# Nanobody design against a DUF3237 family protein from Lactobacillaceae

Target sequence: MHNEFFLKMNIKLGEPLVIGQTDQGLFKVIPIIGGNFRGKLTGKVLAFGGDFNYRYDDCYSQAHARYILECEKECLYVDNTIDVDKNKSLLTHLHFTCDKNGKFGDFNYRTFLGKLVSGDKESVIIEVYEVKDNDK

Starting nanobody (both chains are numbered sequentially): QVQLQESGGGLVQPGGSLRLSCAASGSLNSGWVLGWYRQPPGKQREWVATITYSGNTLYADSVKGRFAISRDNAKNTVYLQMNDLKPEDTAVYYCNAVHLYGISWGQGTQVTVSS

Structure prediction before any mutation:
Amino acid sequence: MHNEFFLKMNIKLGEPLVIGQTDQGLFKVIPIIGGNFRGKLTGKVLAFGGDFNYRYDDCYSQAHARYILECEKECLYVDNTIDVDKNKSLLTHLHFTCDKNGKFGDFNYRTFLGKLVSGDKESVIIEVYEVKDNDK
Amino acid sequence: QVQLQESGGGLVQPGGSLRLSCAASGSLNSGWVLGWYRQPPGKQREWVATITYSGNTLYADSVKGRFAISRDNAKNTVYLQMNDLKPEDTAVYYCNAVHLYGISWGQGTQVTVSS
């Protein structure tokens, strides 16, 4: 089993919308306000969605981002989740939901990982890899 | 990568006031959520107040109406104005910045409210 590079996303973020303290830590929603991606597919990150984010403590958080890519006049819905440990590689569980009759319908059944490569308060860079079986 | 340093703590009588300051070594930006926490003697650290870049504020019930958080983005500084202090406000007060990859904490400043 190996990972093949698929695409790289530059996702633009808005100011965190702080909901408040919860039993699971500080809860905030970080708006997704645009961006782009390139690689095996090239297109735009739509200005819709957000990262639903719990900050538990210095080391640990939970992030659940939901957003939309536009490519070749079709939309791909992205569900991207991570339980963050800042002392480990930041790999995410990434799933595409696509029109089954569209150009990207097979993506619904393909396996992807995200890697949070870098970011600041205005944007994040996520590399997406497809998980491939070594025997095909 | 921000360093935070609190100041302004001390000994005060009940009903008194103190103003805490928290200076940042780098520029504050819109993606950081800034706040004050406190650790009373023998207890866990507890949240006191939060302020966003645009100035929206939240407060713990125990301090509403007595404490005010503010920020000066040009000076890279966060403040906590504490009025009508009570013995139960005795604690080490910490400021923090919550950012994408974690939390930056200050070193803390002691506030003691004693008659």

Every structure here, and every gain, loss or tie, is estimated by computation rather than measured.

## Design 1

What happens with aspartate in place of Val98 and glutamine in place of Ile103, both in the binder's CDR3?

Prediction: Predicted affinity is far higher than for the starting nanobody, which has no reliable pose. Asp98 forms salt bridges with target Lys28 and Arg55. Gln103 lies against that arginine and hydrogen-bonds to the backbone of target Asp57 and Asp58. Polar side chains plausibly suit this charged patch, though the substitutions' shares are unknown. This becomes the running best.

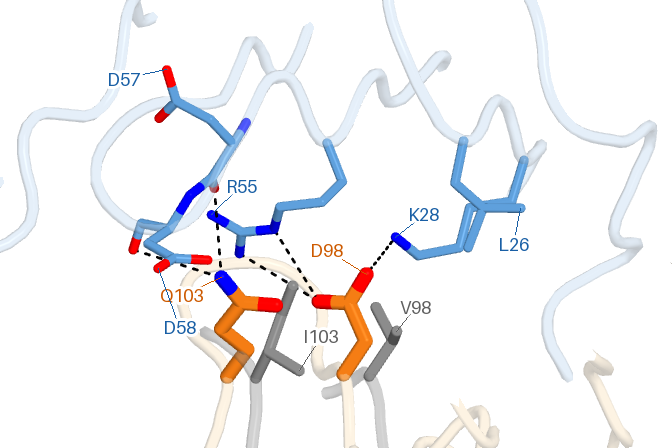
Asp98 and Gln103 near target Lys28, Arg55, Asp57 and Asp58, with old side chains gray, new ones orange and target residues blue. In every panel, a dashed line is a polar contact in that particular model; the discussion ignores those that don't recur across predictions.

## Design 2

How does the binder fare with histidine in place of Ser54 and isoleucine in place of Leu58, in CDR2?

Prediction: It scores below the running best. His54 keeps serine's hydrogen bonds to target Glu15 and adds packing, while Ile58 meets target Val18 as leucine does. These contacts leave the drop unexplained.

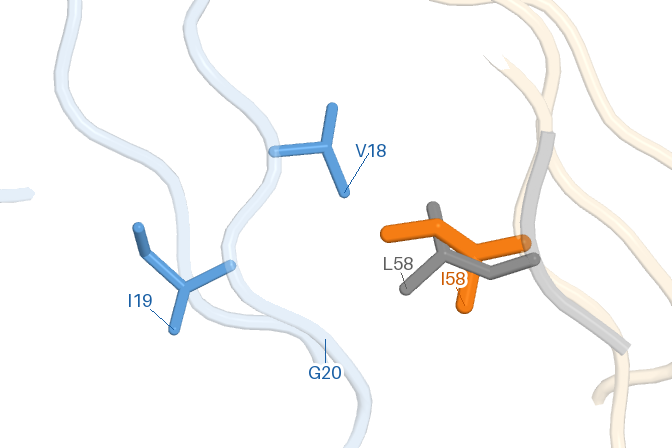
Isoleucine in place of Leu58, near target Val18.

## Design 3

What about tryptophan in place of the binder's Asp98?

Prediction: Predicted affinity is far lower, and no dependable pose remains. A bulky, neutral ring cannot form salt bridges with target Lys28 and Arg55, suggesting that aspartate anchors the loop.

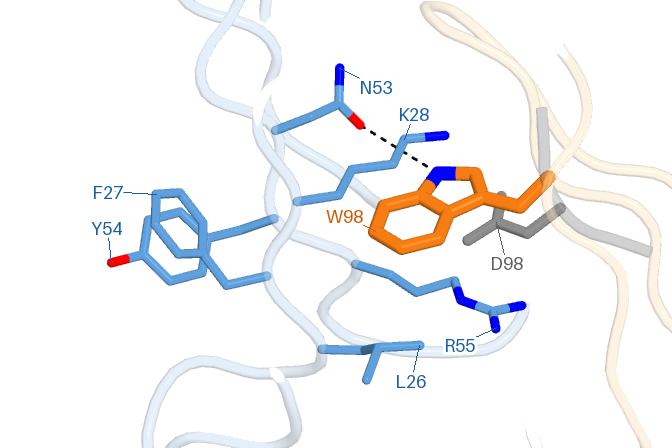
Tryptophan in place of Asp98, near target Lys28 and Arg55.

## Design 4

What follows from serine in place of Asn29, in the binder's CDR1?

Prediction: The design scores level with the running best, which stays. Either residue rests against target Lys121 and Glu122, so the amide seems dispensable.

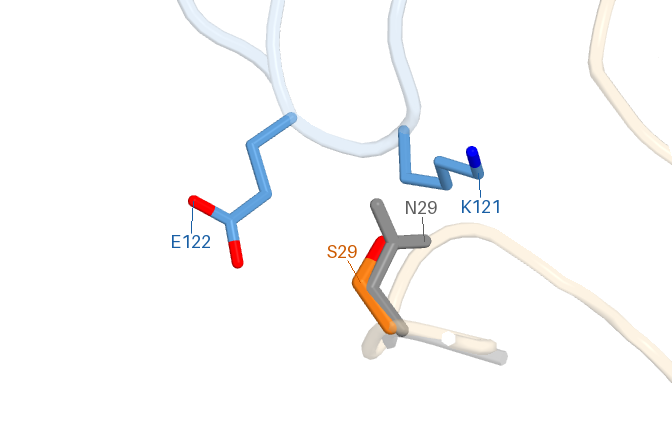
Serine in place of Asn29, near target Lys121 and Glu122.

## Design 5

How does CDR2 respond to phenylalanine in place of Tyr53 and tyrosine in place of Leu58?

Prediction: The pair comes out behind in the prediction. Tyr58 keeps the packing on target Val18 and adds a hydrogen bond to its backbone, but Phe53 only grazes target Glu15, where tyrosine packs. Either substitution could be responsible.

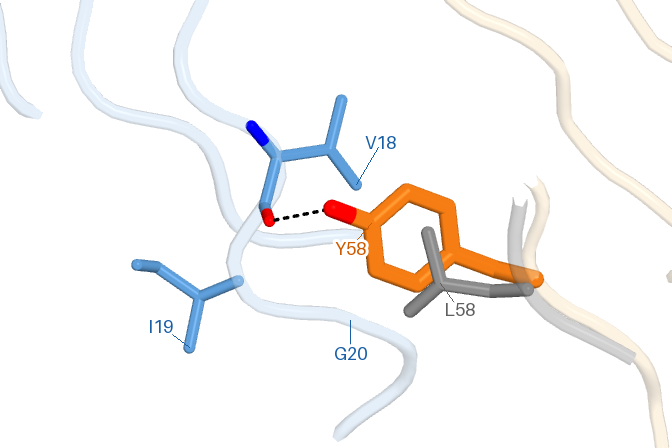
Tyrosine in place of Leu58, near target Val18.

## Design 6

What results from aspartate in place of Ser30 in CDR1 and glutamine in place of Tyr53 in CDR2?

Prediction: This scores far below the running best, with no reliable pose. Ser30 only brushes target Glu15, Pro16 and Glu122, but an aspartate there may be repelled by the glutamates. Losing the tyrosine ring against Glu15 could also contribute.

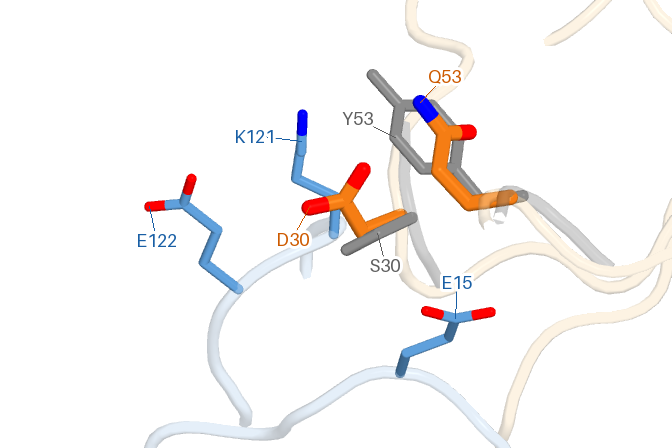
Asp30 and Gln53, with target Glu15, Lys121 and Glu122.

## Design 7

What happens with arginine in place of Leu100 and aspartate in place of Gly102, in CDR3?

Prediction: The design comes out ahead in the prediction and becomes the running best. Leu100 packs against target Ile30 and Asp51. Arg100 instead reaches target Leu13, Ser123 and Val124, hydrogen-bonding to the backbone of Asp120, Lys121 and Ser123 while keeping its main-chain bond to target Asn53. Its long stem and hydrogen-donating tip appear suited to this loop. Asp102 adds a main-chain hydrogen bond to target Arg55, which glycine scarcely contacts, so both may help.

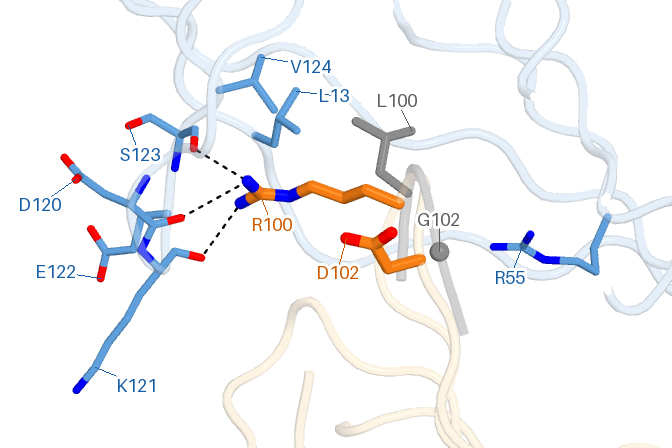
Arg100 and Asp102, with target Leu13, Arg55 and Asp120 through Val124.

## Design 8

How does the binder fare with alanine in place of Thr50 in CDR2 and glutamate in place of Asp98 in CDR3?

Prediction: Predicted affinity is far lower. Ala50 gives up a faint contact with target Val18, while Glu98 retains the salt bridges to target Lys28 and Arg55. Elsewhere, binder Arg45 loses its salt bridge to target Asp58, and binder Ser30 and Tyr53 stop packing on target Glu15. The longer acid may shift the binder, though alanine could also be responsible.

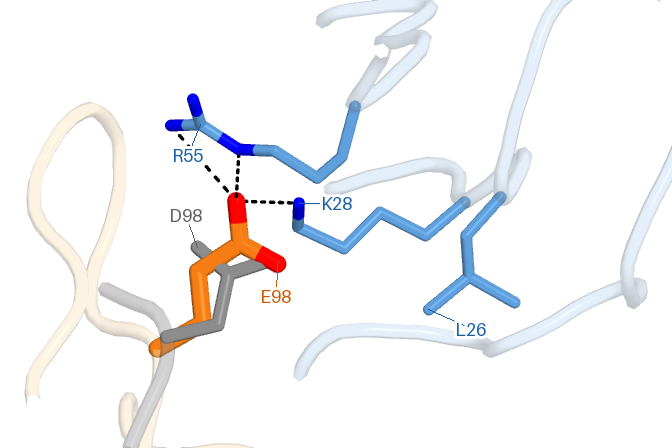
Glutamate in place of Asp98, near target Lys28 and Arg55.

## Design 9

What about phenylalanine in place of Val33 in CDR1 and asparagine in place of Gln103 in CDR3?

Prediction: The design scores below the running best. Phe33 extends valine's packing on target Pro16 and Val18 to Leu26 and Lys28, and Asn103 and Asp102 gain bonds to target Lys86. However, glutamine's hydrogen bonds to the target backbone at Asp57 and Asp58 disappear, as do Arg100's at Asp120 and Ser123. These losses may outweigh the gains.

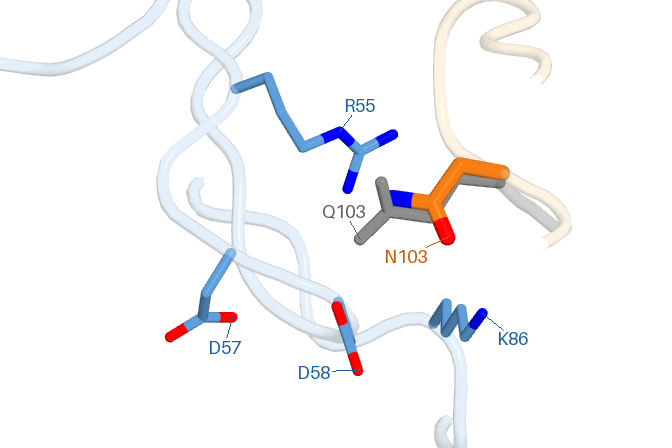
Asparagine in place of Gln103, near target Arg55, Asp57, Asp58 and Lys86.

## Design 10

What follows from proline in place of Tyr53 in CDR2, with asparagine in place of Gln103 in CDR3?

Prediction: Predicted affinity is lower. Pro53 still packs on target Glu15 and adds Pro16, but binder Thr52 loses its hydrogen bond to Glu15. Asn103 bonds to the backbone of target Asp58 but not Asp57, perhaps for lack of reach. Neither substitution can be singled out.

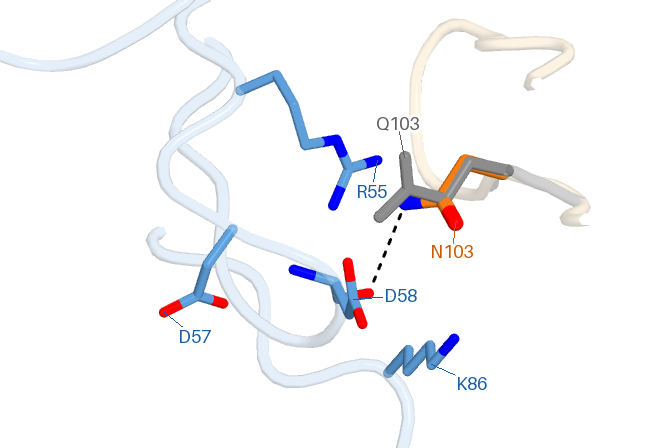
Asparagine in place of Gln103, with target Arg55, Asp57 and Asp58.

## Design 11

How does CDR1 respond to arginine in place of Ser30 and serine in place of Gly31?

Prediction: The design roughly ties with the running best, which stays. Arg30 keeps the packing on target Glu15 and hydrogen-bonds to the backbone of target Leu13, while Ser31 bonds to that of target Lys121. Binder Arg100 stops packing on target Ser123, possibly offsetting these additions.

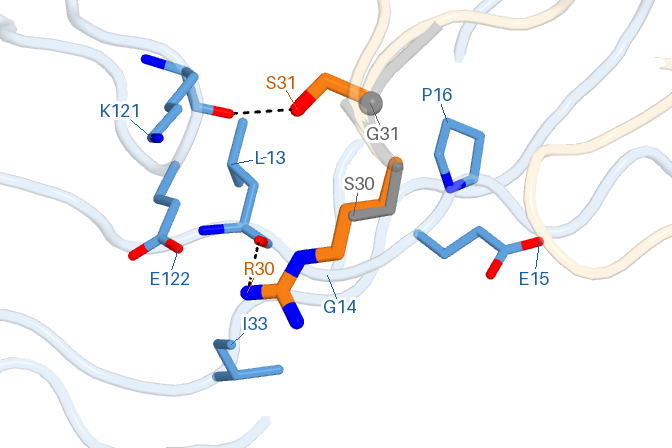
Arg30 and Ser31, with target Leu13, Glu15 and Lys121.

## Design 12

What results from isoleucine in place of the binder's Ser30?

Prediction: Predicted affinity is about the same, so serine stays. Both residues lie against target Glu15, and binder Tyr53 trades its packing there for a main-chain hydrogen bond. A charged neighbor probably offers a greasy side chain little.

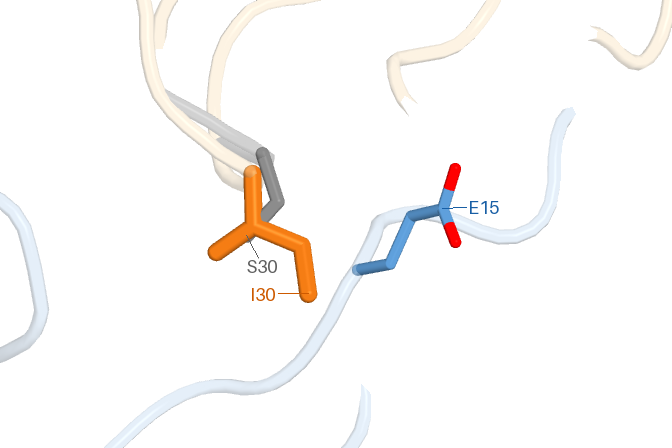
Isoleucine in place of Ser30, near target Glu15.

## Design 13

What happens with threonine in place of Gly31, in the binder's CDR1?

Prediction: It comes out behind in the prediction. Glycine hardly contacts target Pro16, whereas Thr31 packs on target Glu122 and hydrogen-bonds to the Lys121 backbone. Yet binder Arg100 loses its bonds to the backbone of Asp120 and Lys121. Branched threonine may crowd this loop more than the serine of design 11.

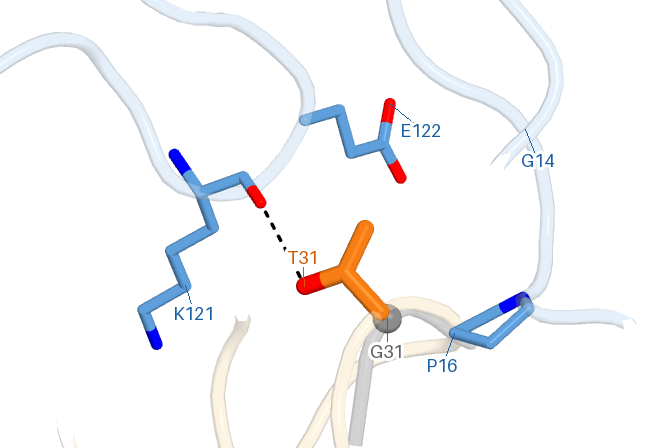
Threonine in place of Gly31, near target Pro16, Lys121 and Glu122.

## Design 14

What about tryptophan in place of Asp102, in the binder's CDR3?

Prediction: This scores above the running best and replaces it. The main-chain hydrogen bond to target Arg55 survives, and the ring adds packing on target Leu90, Leu116, Gly119 and Asp120, probably covering nonpolar surface that aspartate leaves exposed. Binder His99 now meets Asp120, while Arg100 exchanges its bond to that residue's backbone for bonds at Gly119 and Glu122.

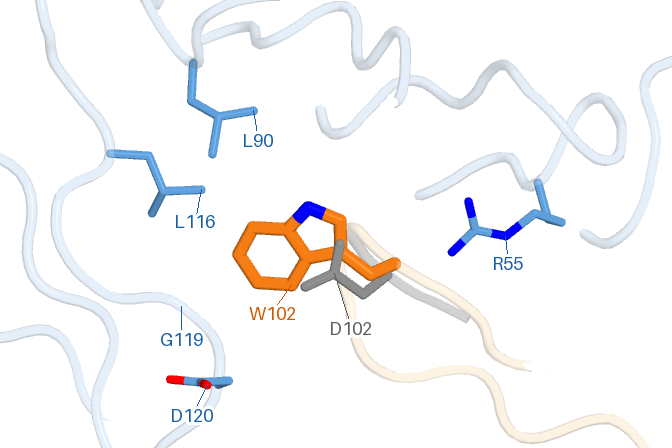
Tryptophan in place of Asp102, near target Arg55, Leu90, Leu116, Gly119 and Asp120.

## Design 15

With Trp102 present, how does the binder fare with isoleucine in place of Ser30?

Prediction: It scores about even with the running best, so serine remains. Isoleucine firms up a glancing contact with target Glu15, but this spot apparently contributes little.

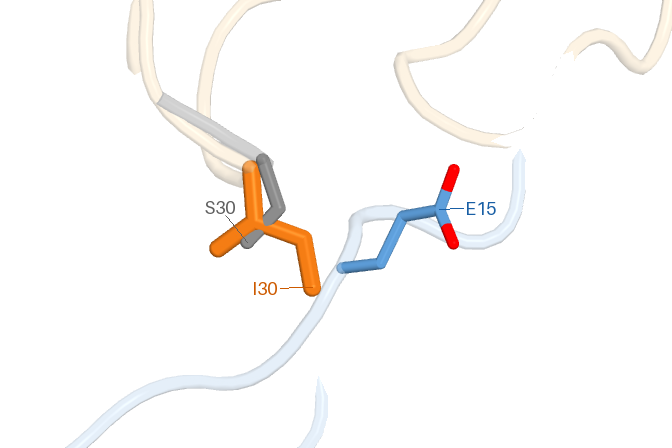
Isoleucine in place of Ser30, beside target Glu15.

## Design 16

What follows from leucine in place of Tyr101, in the binder's CDR3?

Prediction: Predicted affinity is lower. Tyrosine packs among target Ala63, Ile82, Val84, Leu116, Gly119 and Val124. Leucine retains only Ile82 and Leu116, though it gains a main-chain hydrogen bond to target Arg55. It likely underfills this hydrophobic pocket, and neighboring His99 and Arg100 also lose some contacts.

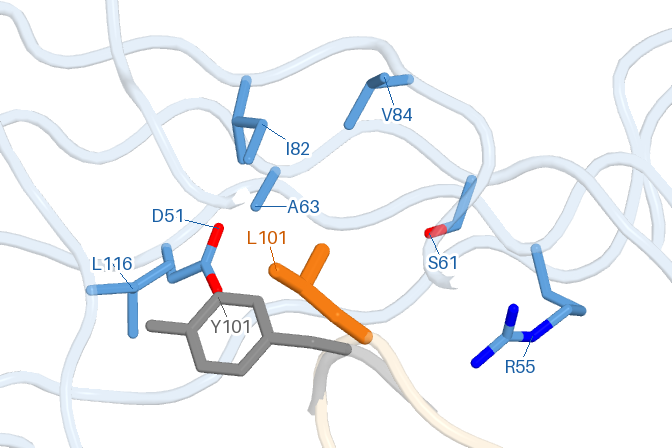
Leucine in place of Tyr101, near target Ala63, Ile82, Val84 and Leu116.

## What the predictions favor

Design 14 is best overall, with a confidently modelled interface and far higher predicted affinity than the start. It carries Asp98, Arg100, Trp102 and Gln103.

Its sequence: QVQLQESGGGLVQPGGSLRLSCAASGSLNSGWVLGWYRQPPGKQREWVATITYSGNTLYADSVKGRFAISRDNAKNTVYLQMNDLKPEDTAVYYCNADHRYWQSWGQGTQVTVSS

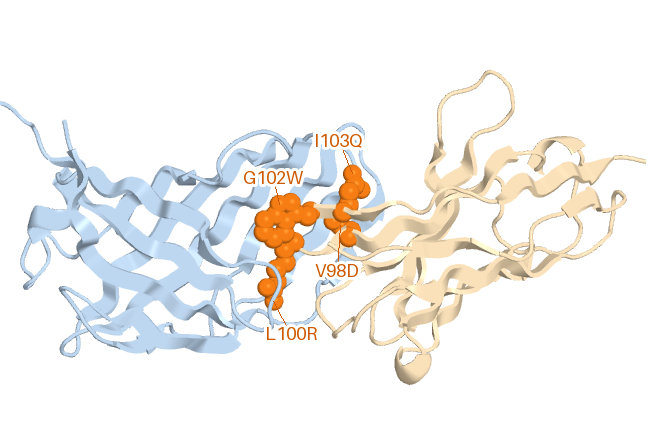
The whole complex, with the target pale blue, the binder pale orange and side chains differing from the start as orange spheres.

The predictions favor an interface centered on CDR3. Binder position 98 suits a short acid facing target Lys28 and Arg55. Positions 101 and 102 suit large aromatics against the nonpolar surface around target Leu116. Arginine at 100 and glutamine at 103, each introduced within a pair, supply long side chains that hydrogen-bond to target backbone.

Around this core, binder Thr52, Tyr53 and Ser54 hold target Glu15, Val33 and Leu58 cover target Val18, and framework Arg45 pairs with target Asp58. Every design altering CDR2 scores lower, although each has paired substitutions. Binder positions 29 and 30 accept some variation without predicted gain.

The predictions argue against tryptophan at 98, leucine at 101 and threonine at 31. Less certainly, because they come with other substitutions, they also disfavor glutamate at 98, asparagine at 103 and aspartate at 30.